# Fitting a minibinder to a stable fly odorant binding protein

A tryptophan near the C-terminus of this odorant binding protein, from the stable fly Stomoxys calcitrans, marks one edge of a largely helical site that mixes hydrophobic and charged side chains. A 73-residue helical minibinder was modelled against it. All structures here were computed, and every verdict on binding came from those models rather than from measurement.

Target sequence: MEKTIFILLIWAFLQVLGDKNDWYPANANEIQRGCKEQHPVPSETIDQVQRGEINDSLALRAYILCAAKGLNVFSPGKGFDADRLAYALNRIGANRQCQRSRVRECVEKHKNVQADDAKAFSVVKCILDLEHSKADEDGPANTWKNCE

Starting binder: MSEYMESVLEELEEQIEEYIKTHGTSGDKERLRKSAYRRLYANQVFAIFIDDDAFEEFEEAQERLEKLIDRFN

Here is the predicted structure of the unmutated complex.
């Protein structure tokens, strides 16, 4: 009886750890492709993104929201899960604690935006603007390595 | 490297070369570096939503950018 309970507790603990890592879809590229088909973004808008010009548009809002939901980082009516978004931004070993702080600040700042597409865009834009401000102070080469 | 990030890097390389050509030894290398990293970072953040493979290439892209900038001492 005690061994069975101990095994169940270990199993439950492993499931909790797995849940935090298993939420990111293995088919992210297929999800993104589907969102591109459902919410086409004009090529000029993509060109602006590539130049670092993040301009608000209904097409870009719809695309970001579609991808954010499909990647399991955004819940309708709730907004971004800050921990999941920070993890997604730093999957390759960037400082997760640093990104978590920046993401939480932006998620909190825009928590009262009513429309989900506007909220998702506002959070993404906030993260980008905050990173640019930190790069101006701390030097651009260290932005991802030296959080603050 | 993904087609998305390769396009970003190629355009950055062209802009860096044009900047150096225009400003020569009186150019502000640190301002150039800051501008280039802002664009690379913006594309990295959007890569989560656009192309998952591009996101995973950020450290490689950063290394290529630093090598390019270091050519212009």

Each mutant was compared with its parent, the best design up to that point.

## The contacts around target Gln50 and Trp144

The N43D mutant was predicted to bind much less strongly than the parent. Binder Asn43, in helix 2, had rested against target Gln50 and hydrogen-bonded to its backbone. With aspartate, no reliable complex emerged. Aspartate has nearly the same shape but cannot donate a side-chain hydrogen bond, so the swap probably left a negative charge facing a backbone carbonyl.

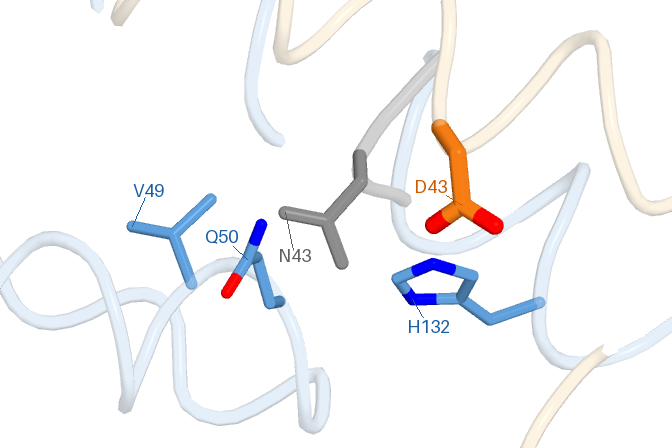
N43D is shown near target Val49, Gln50 and His132, with the old side chain gray, the new one orange and target residues blue. Only one of the repeated predictions is pictured each time, with dashes for its possible hydrogen bonds; a bond that most other predictions lack is treated as absent in the text.

Carrying V8A, the binder was expected to attach about as firmly as before. Alanine at this helix 1 position still reached target Gln50, suggesting that valine's extra methyl groups added little. The parent kept valine.

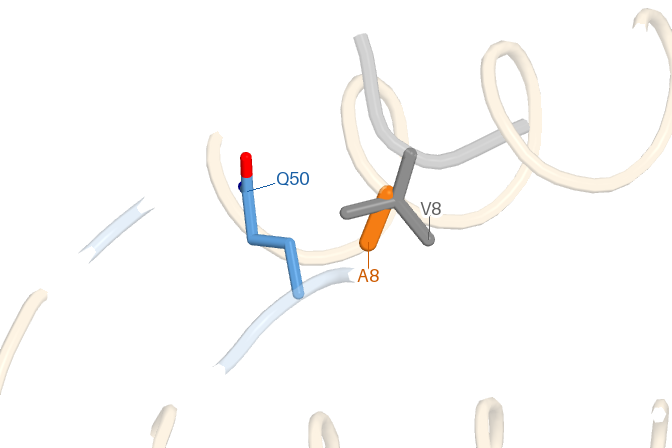
V8A is shown beside target Gln50.

After Y41F, the model showed a large loss in affinity. Binder Tyr41, in helix 2, had lain against target Glu131 and Trp144, whereas the mutant could not be placed with confidence. Only a hydroxyl was removed, so a polar tip may suit this spot beside a glutamate, although no hydrogen bond from it had been identified.

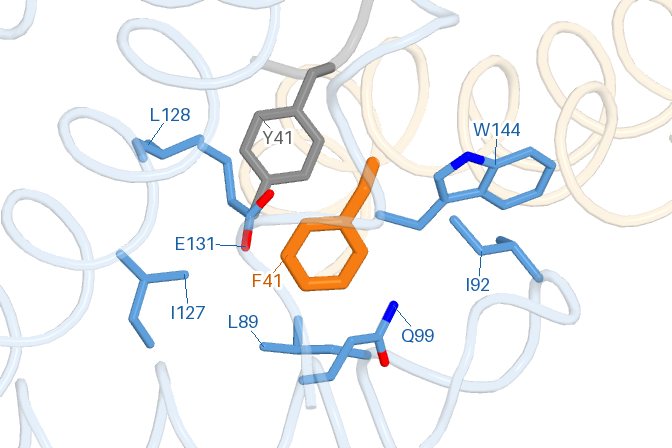
Y41F is shown among target residues including Leu128, Glu131 and Trp144.

Once Y41R/F49L was made, the predicted grip became far looser, and the binding geometry was uncertain. Besides replacing Tyr41, this changed binder Phe49, whose ring had nestled against target Ala67, Ala68 and Val124 while its backbone bonded to Tyr63. Leucine might fill that hydrophobic space poorly, but this mutant could not separate the two swaps.

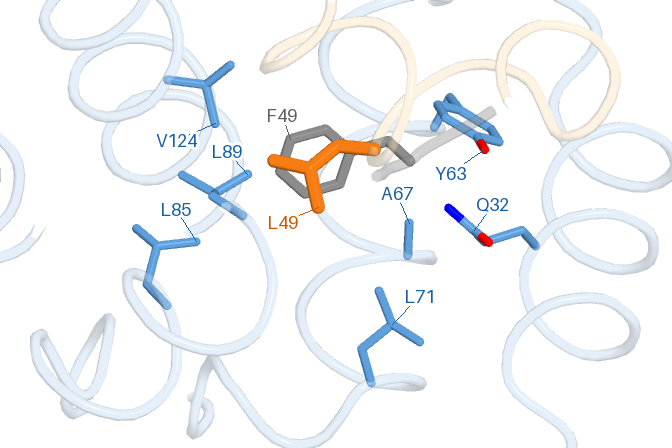
F49L is shown with target residues including Tyr63, Ala67, Leu71 and Val124.

## Helix 3 and the end of helix 2

Swapping in F55M left a much weaker predicted binder. Binder Phe55, in helix 3, had covered the target stretch from Leu89 to Ile92, and the methionine version found no dependable docking arrangement. Methionine is also hydrophobic, though more flexible, and the contacts did not explain so large a drop.

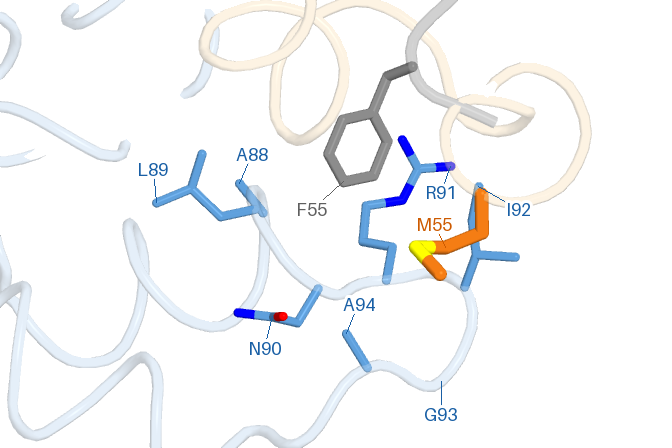
F55M, laid onto the parent's pose, is shown beside target Ala88 through Ala94.

With D53P in the binder, computed affinity held. Binder Asp53 had hydrogen-bonded to target Asn29, while proline leaned on target Ile92 instead. Nearby, binder Phe55 gained a backbone hydrogen bond with target Arg91, and binder Glu56 lost its salt bridge to that arginine. Proline often fits at the start of a helix, and these exchanges may have balanced out. The swap was not kept.

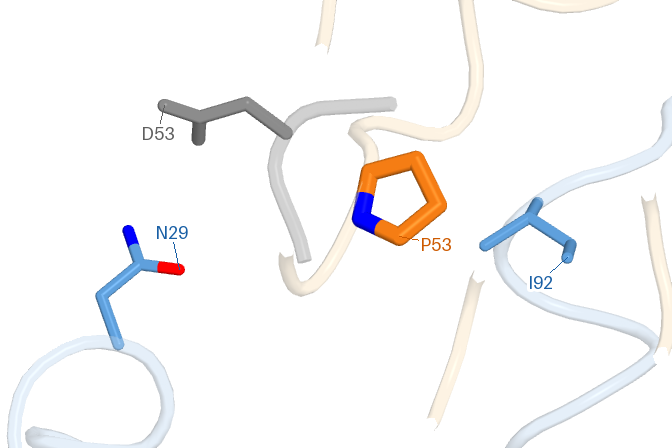
D53P is shown with target Asn29 and Ile92.

The I50Y mutant appeared, in the prediction, to bind far more strongly than the parent. Binder Ile50, at the end of helix 2, had offered only a backbone hydrogen bond to target Lys36. Tyrosine preserved that bond and added packing against target Lys36, Ile46 and Tyr63. The binder's Phe46 also reached target Ile46, and its Phe49 reached target Phe80, though a few peripheral contacts disappeared. The larger side chain probably occupied surface that isoleucine had left unused. This mutant became the parent.

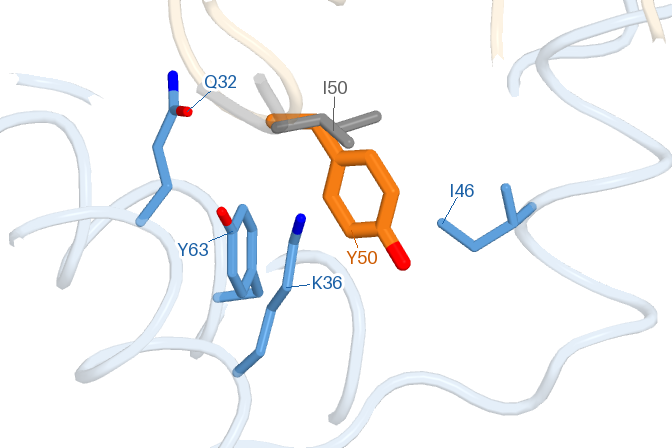
I50Y is shown with target Gln32, Lys36, Ile46 and Tyr63.

Carrying A47P, the binder was predicted to attach much less firmly. Binder Ala47 had only grazed target Gln32, yet with proline no convincing complex formed. Proline lacks a backbone NH and restricts the chain, so it likely distorted the part of helix 2 that presents the neighbouring hydrophobic side chains.

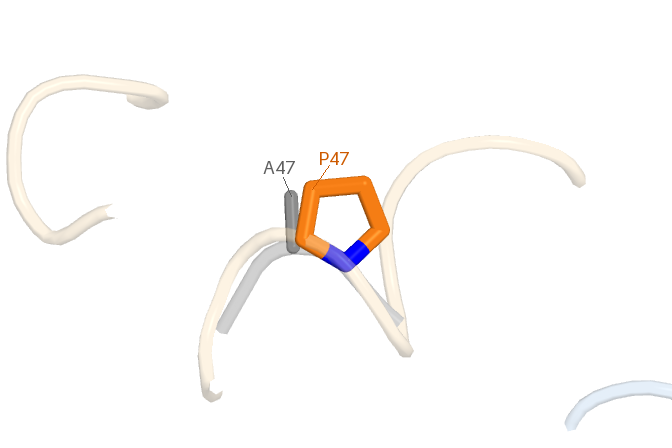
A47P is shown alone, with no target residue near enough to draw.

After S7N/F55V, modelled affinity was on a par with the parent's. Binder position 7, in helix 1, merely brushed target Gln50 as either residue. Val55 gave up phenylalanine's packing on target Leu89, Arg91 and Ile92, keeping only a faint touch on Arg91, while binder Phe46 picked up target Leu128. An aromatic ring at 55 was thus dispensable in this setting, which made the methionine result harder to interpret. Neither swap was retained.

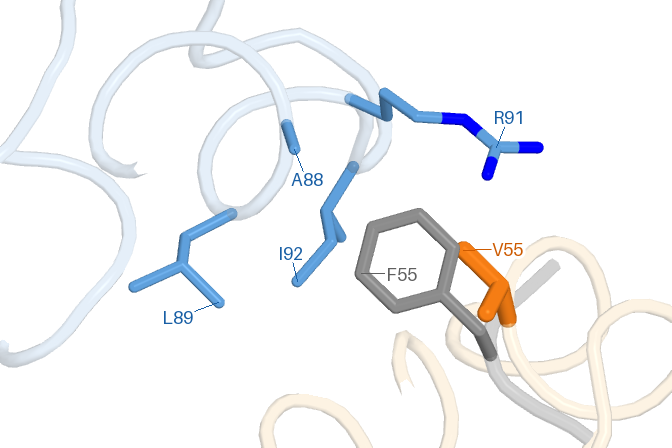
F55V is shown with target Ala88, Leu89, Arg91 and Ile92.

Once Y4T/D53Q was made, the binder was expected to grip far more loosely. Binder Tyr4, in helix 1, had packed against target Gln50 with a backbone hydrogen bond, but threonine scarcely reached it. Binder Gln53 lost the hydrogen bond to target Asn29. Since D53P had shed that bond harmlessly in an earlier parent, Y4T was the likelier cause, though it was never tested alone.

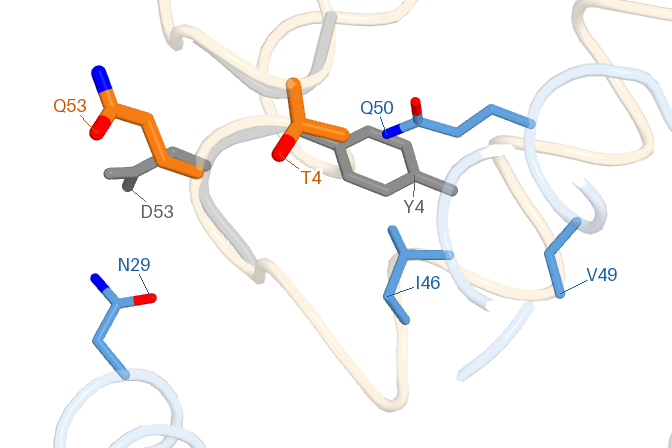
Y4T/D53Q is shown with target Asn29, Ile46, Val49 and Gln50.

Swapping in Y50F gave a far weaker binder in the model. In place of binder Tyr50's fit against target Lys36, Ile46 and Tyr63, there was no trustworthy pose. A ring alone was apparently insufficient. The hydroxyl may help this large side chain sit in partly polar surroundings, but its role was unclear, because the hydrogen bond seen here came from the backbone and isoleucine had docked without a hydroxyl.

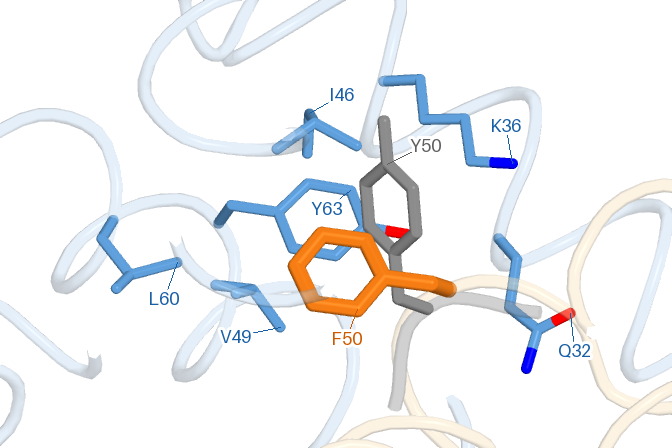
Y50F is shown among target residues including Lys36, Ile46 and Tyr63.

When D51A went into the binder, predicted affinity fell sharply. Binder Asp51, in the loop before helix 3, had only light contact with target Asn29 and Gln32. Alanine gained a backbone hydrogen bond to Gln32, but the whole binder shifted, and its Arg38 lost target His132 and a salt bridge to Asp136. Aspartate often caps the start of a helix, so it may have been holding the binder in shape.

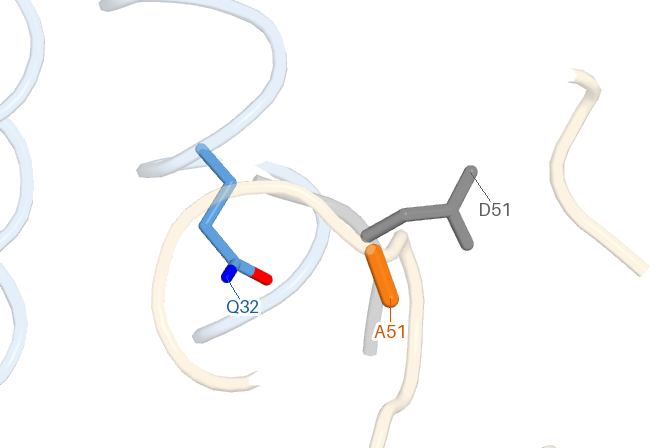
D51A is shown beside target Gln32.

## The Glu131 face and the rims of the site

The Y41R/V45I mutant was predicted to bind more strongly than the parent, by a clear but more moderate margin than I50Y had brought. In this parent, binder Tyr41 touched target Trp144; arginine lay against target Glu131 instead. Binder Ile45, also in helix 2, kept valine's contacts with target Leu89, Ile127 and Leu128 and extended to Glu131. Elsewhere, binder Ser7 gained a hydrogen bond to target Gln50.

A positive charge near glutamate and fuller hydrophobic packing could both have helped, although no salt bridge from Arg41 appeared and neither swap was isolated. Arginine's acceptance here also cast more suspicion on F49L in the earlier pair. Both swaps passed into the new parent.

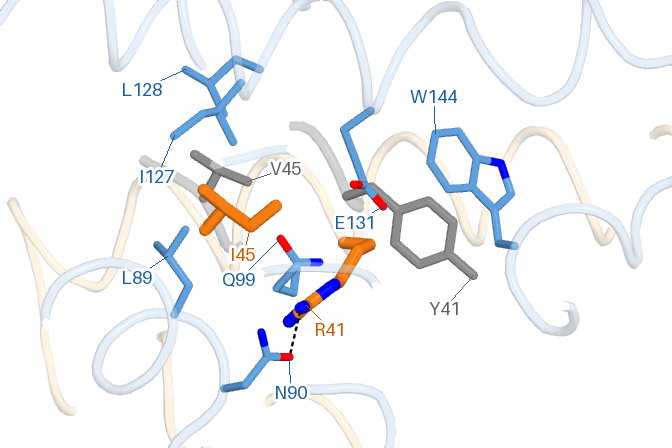
Y41R/V45I is shown with target residues including Leu89, Ile127, Leu128, Glu131 and Trp144.

Carrying Y37F, the binder was modelled to attach with about equal firmness. Binder Tyr37, in helix 2, had no consistent partner in this parent, while phenylalanine met target Trp144. That contact at the rim seemed to add little, and tyrosine stayed.

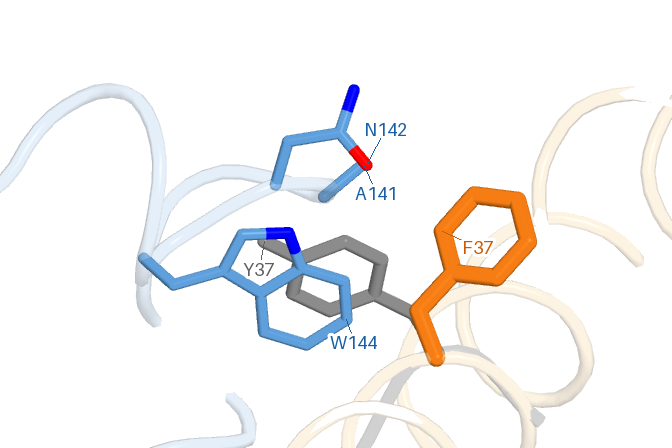
Y37F is shown near target Ala141, Asn142 and Trp144.

After R31K/D52V, predicted affinity again matched the parent's. Binder position 31 made no lasting target contact with either side chain. In helix 3, binder Val52 lost aspartate's salt bridge to target Arg91 and the backbone bond to Asn29, but kept the one to Gln32 and packed against Ala28, Asn29 and Gln32. The added packing may have offset the lost polar contacts. The parent was unchanged.

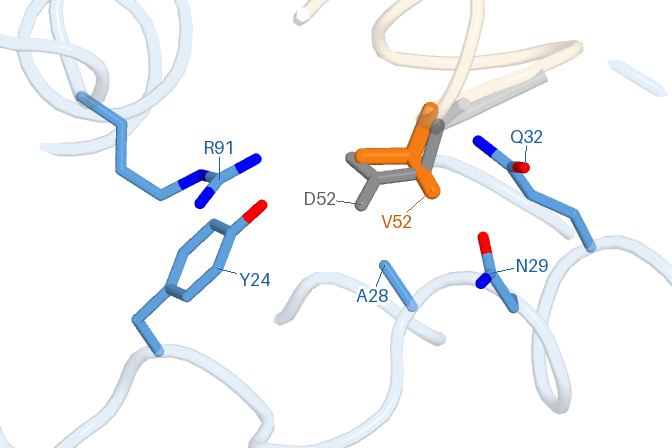
D52V is shown with target Tyr24, Ala28, Asn29, Gln32 and Arg91.

Once N43L was made, the computed grip was far looser. Binder Leu43 packed against target Val49 and Gln50 but could not make asparagine's hydrogen bond to the Gln50 backbone. The binder moved, and its Tyr4 and Ser7 lost their hydrogen bonds to Gln50 too. Together with N43D, this suggested that a side-chain donor at 43 helps position the binder.

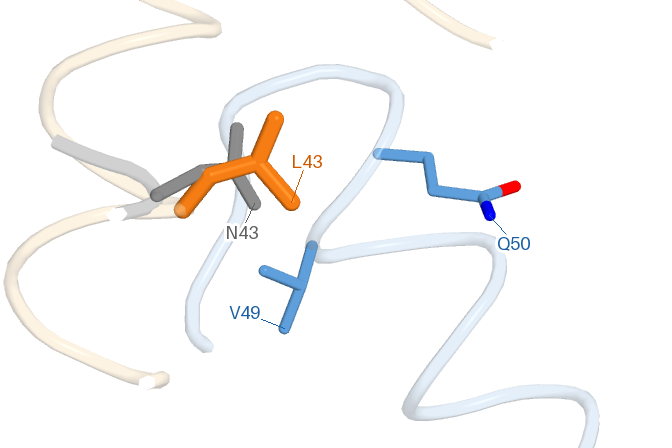
N43L is shown beside target Val49 and Gln50.

## The interface as a whole

The best design carried Y41R/V45I/I50Y. Its complex was modelled with confidence, and it was predicted to bind far more strongly than the starting design.

Final binder: MSEYMESVLEELEEQIEEYIKTHGTSGDKERLRKSAYRRLRANQIFAIFYDDDAFEEFEEAQERLEKLIDRFN

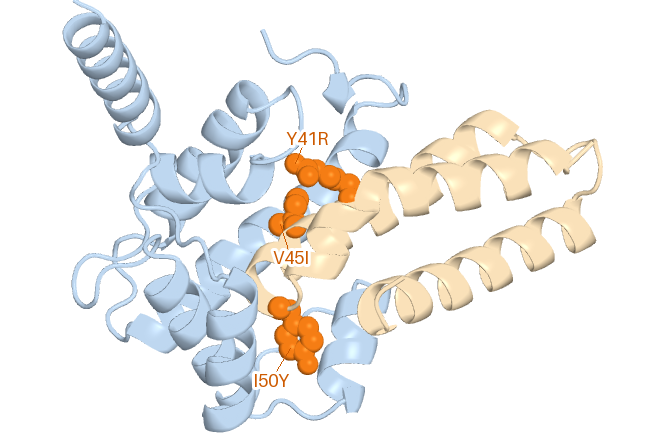
The final complex shows the target in pale blue and the binder in pale orange, with the Y41R/V45I/I50Y side chains as orange spheres.

The predictions favored a hydrophobic core of binder Ile45, Phe46, Ile48 and Phe49, set against target residues including Leu60, Ala67, Leu89, Val124 and Leu128, although positions 46 and 48 were never varied. Around that core, they favored tyrosine at binder position 50 against target Lys36, Ile46 and Tyr63, asparagine at 43 for the target Gln50 backbone, and a polar-tipped side chain at 41 near target Glu131, best as arginine paired with Ile45. They also favored keeping binder Asp51 and, less certainly, Tyr4.

Binder positions 7, 8, 31, 37, 52 and 53 each accepted a substitution without a predicted gain, and 55 accepted valine but not methionine. The models argued against phenylalanine at 41 or 50, losing the donor at 43, proline at 47 and, probably, shrinking Phe49.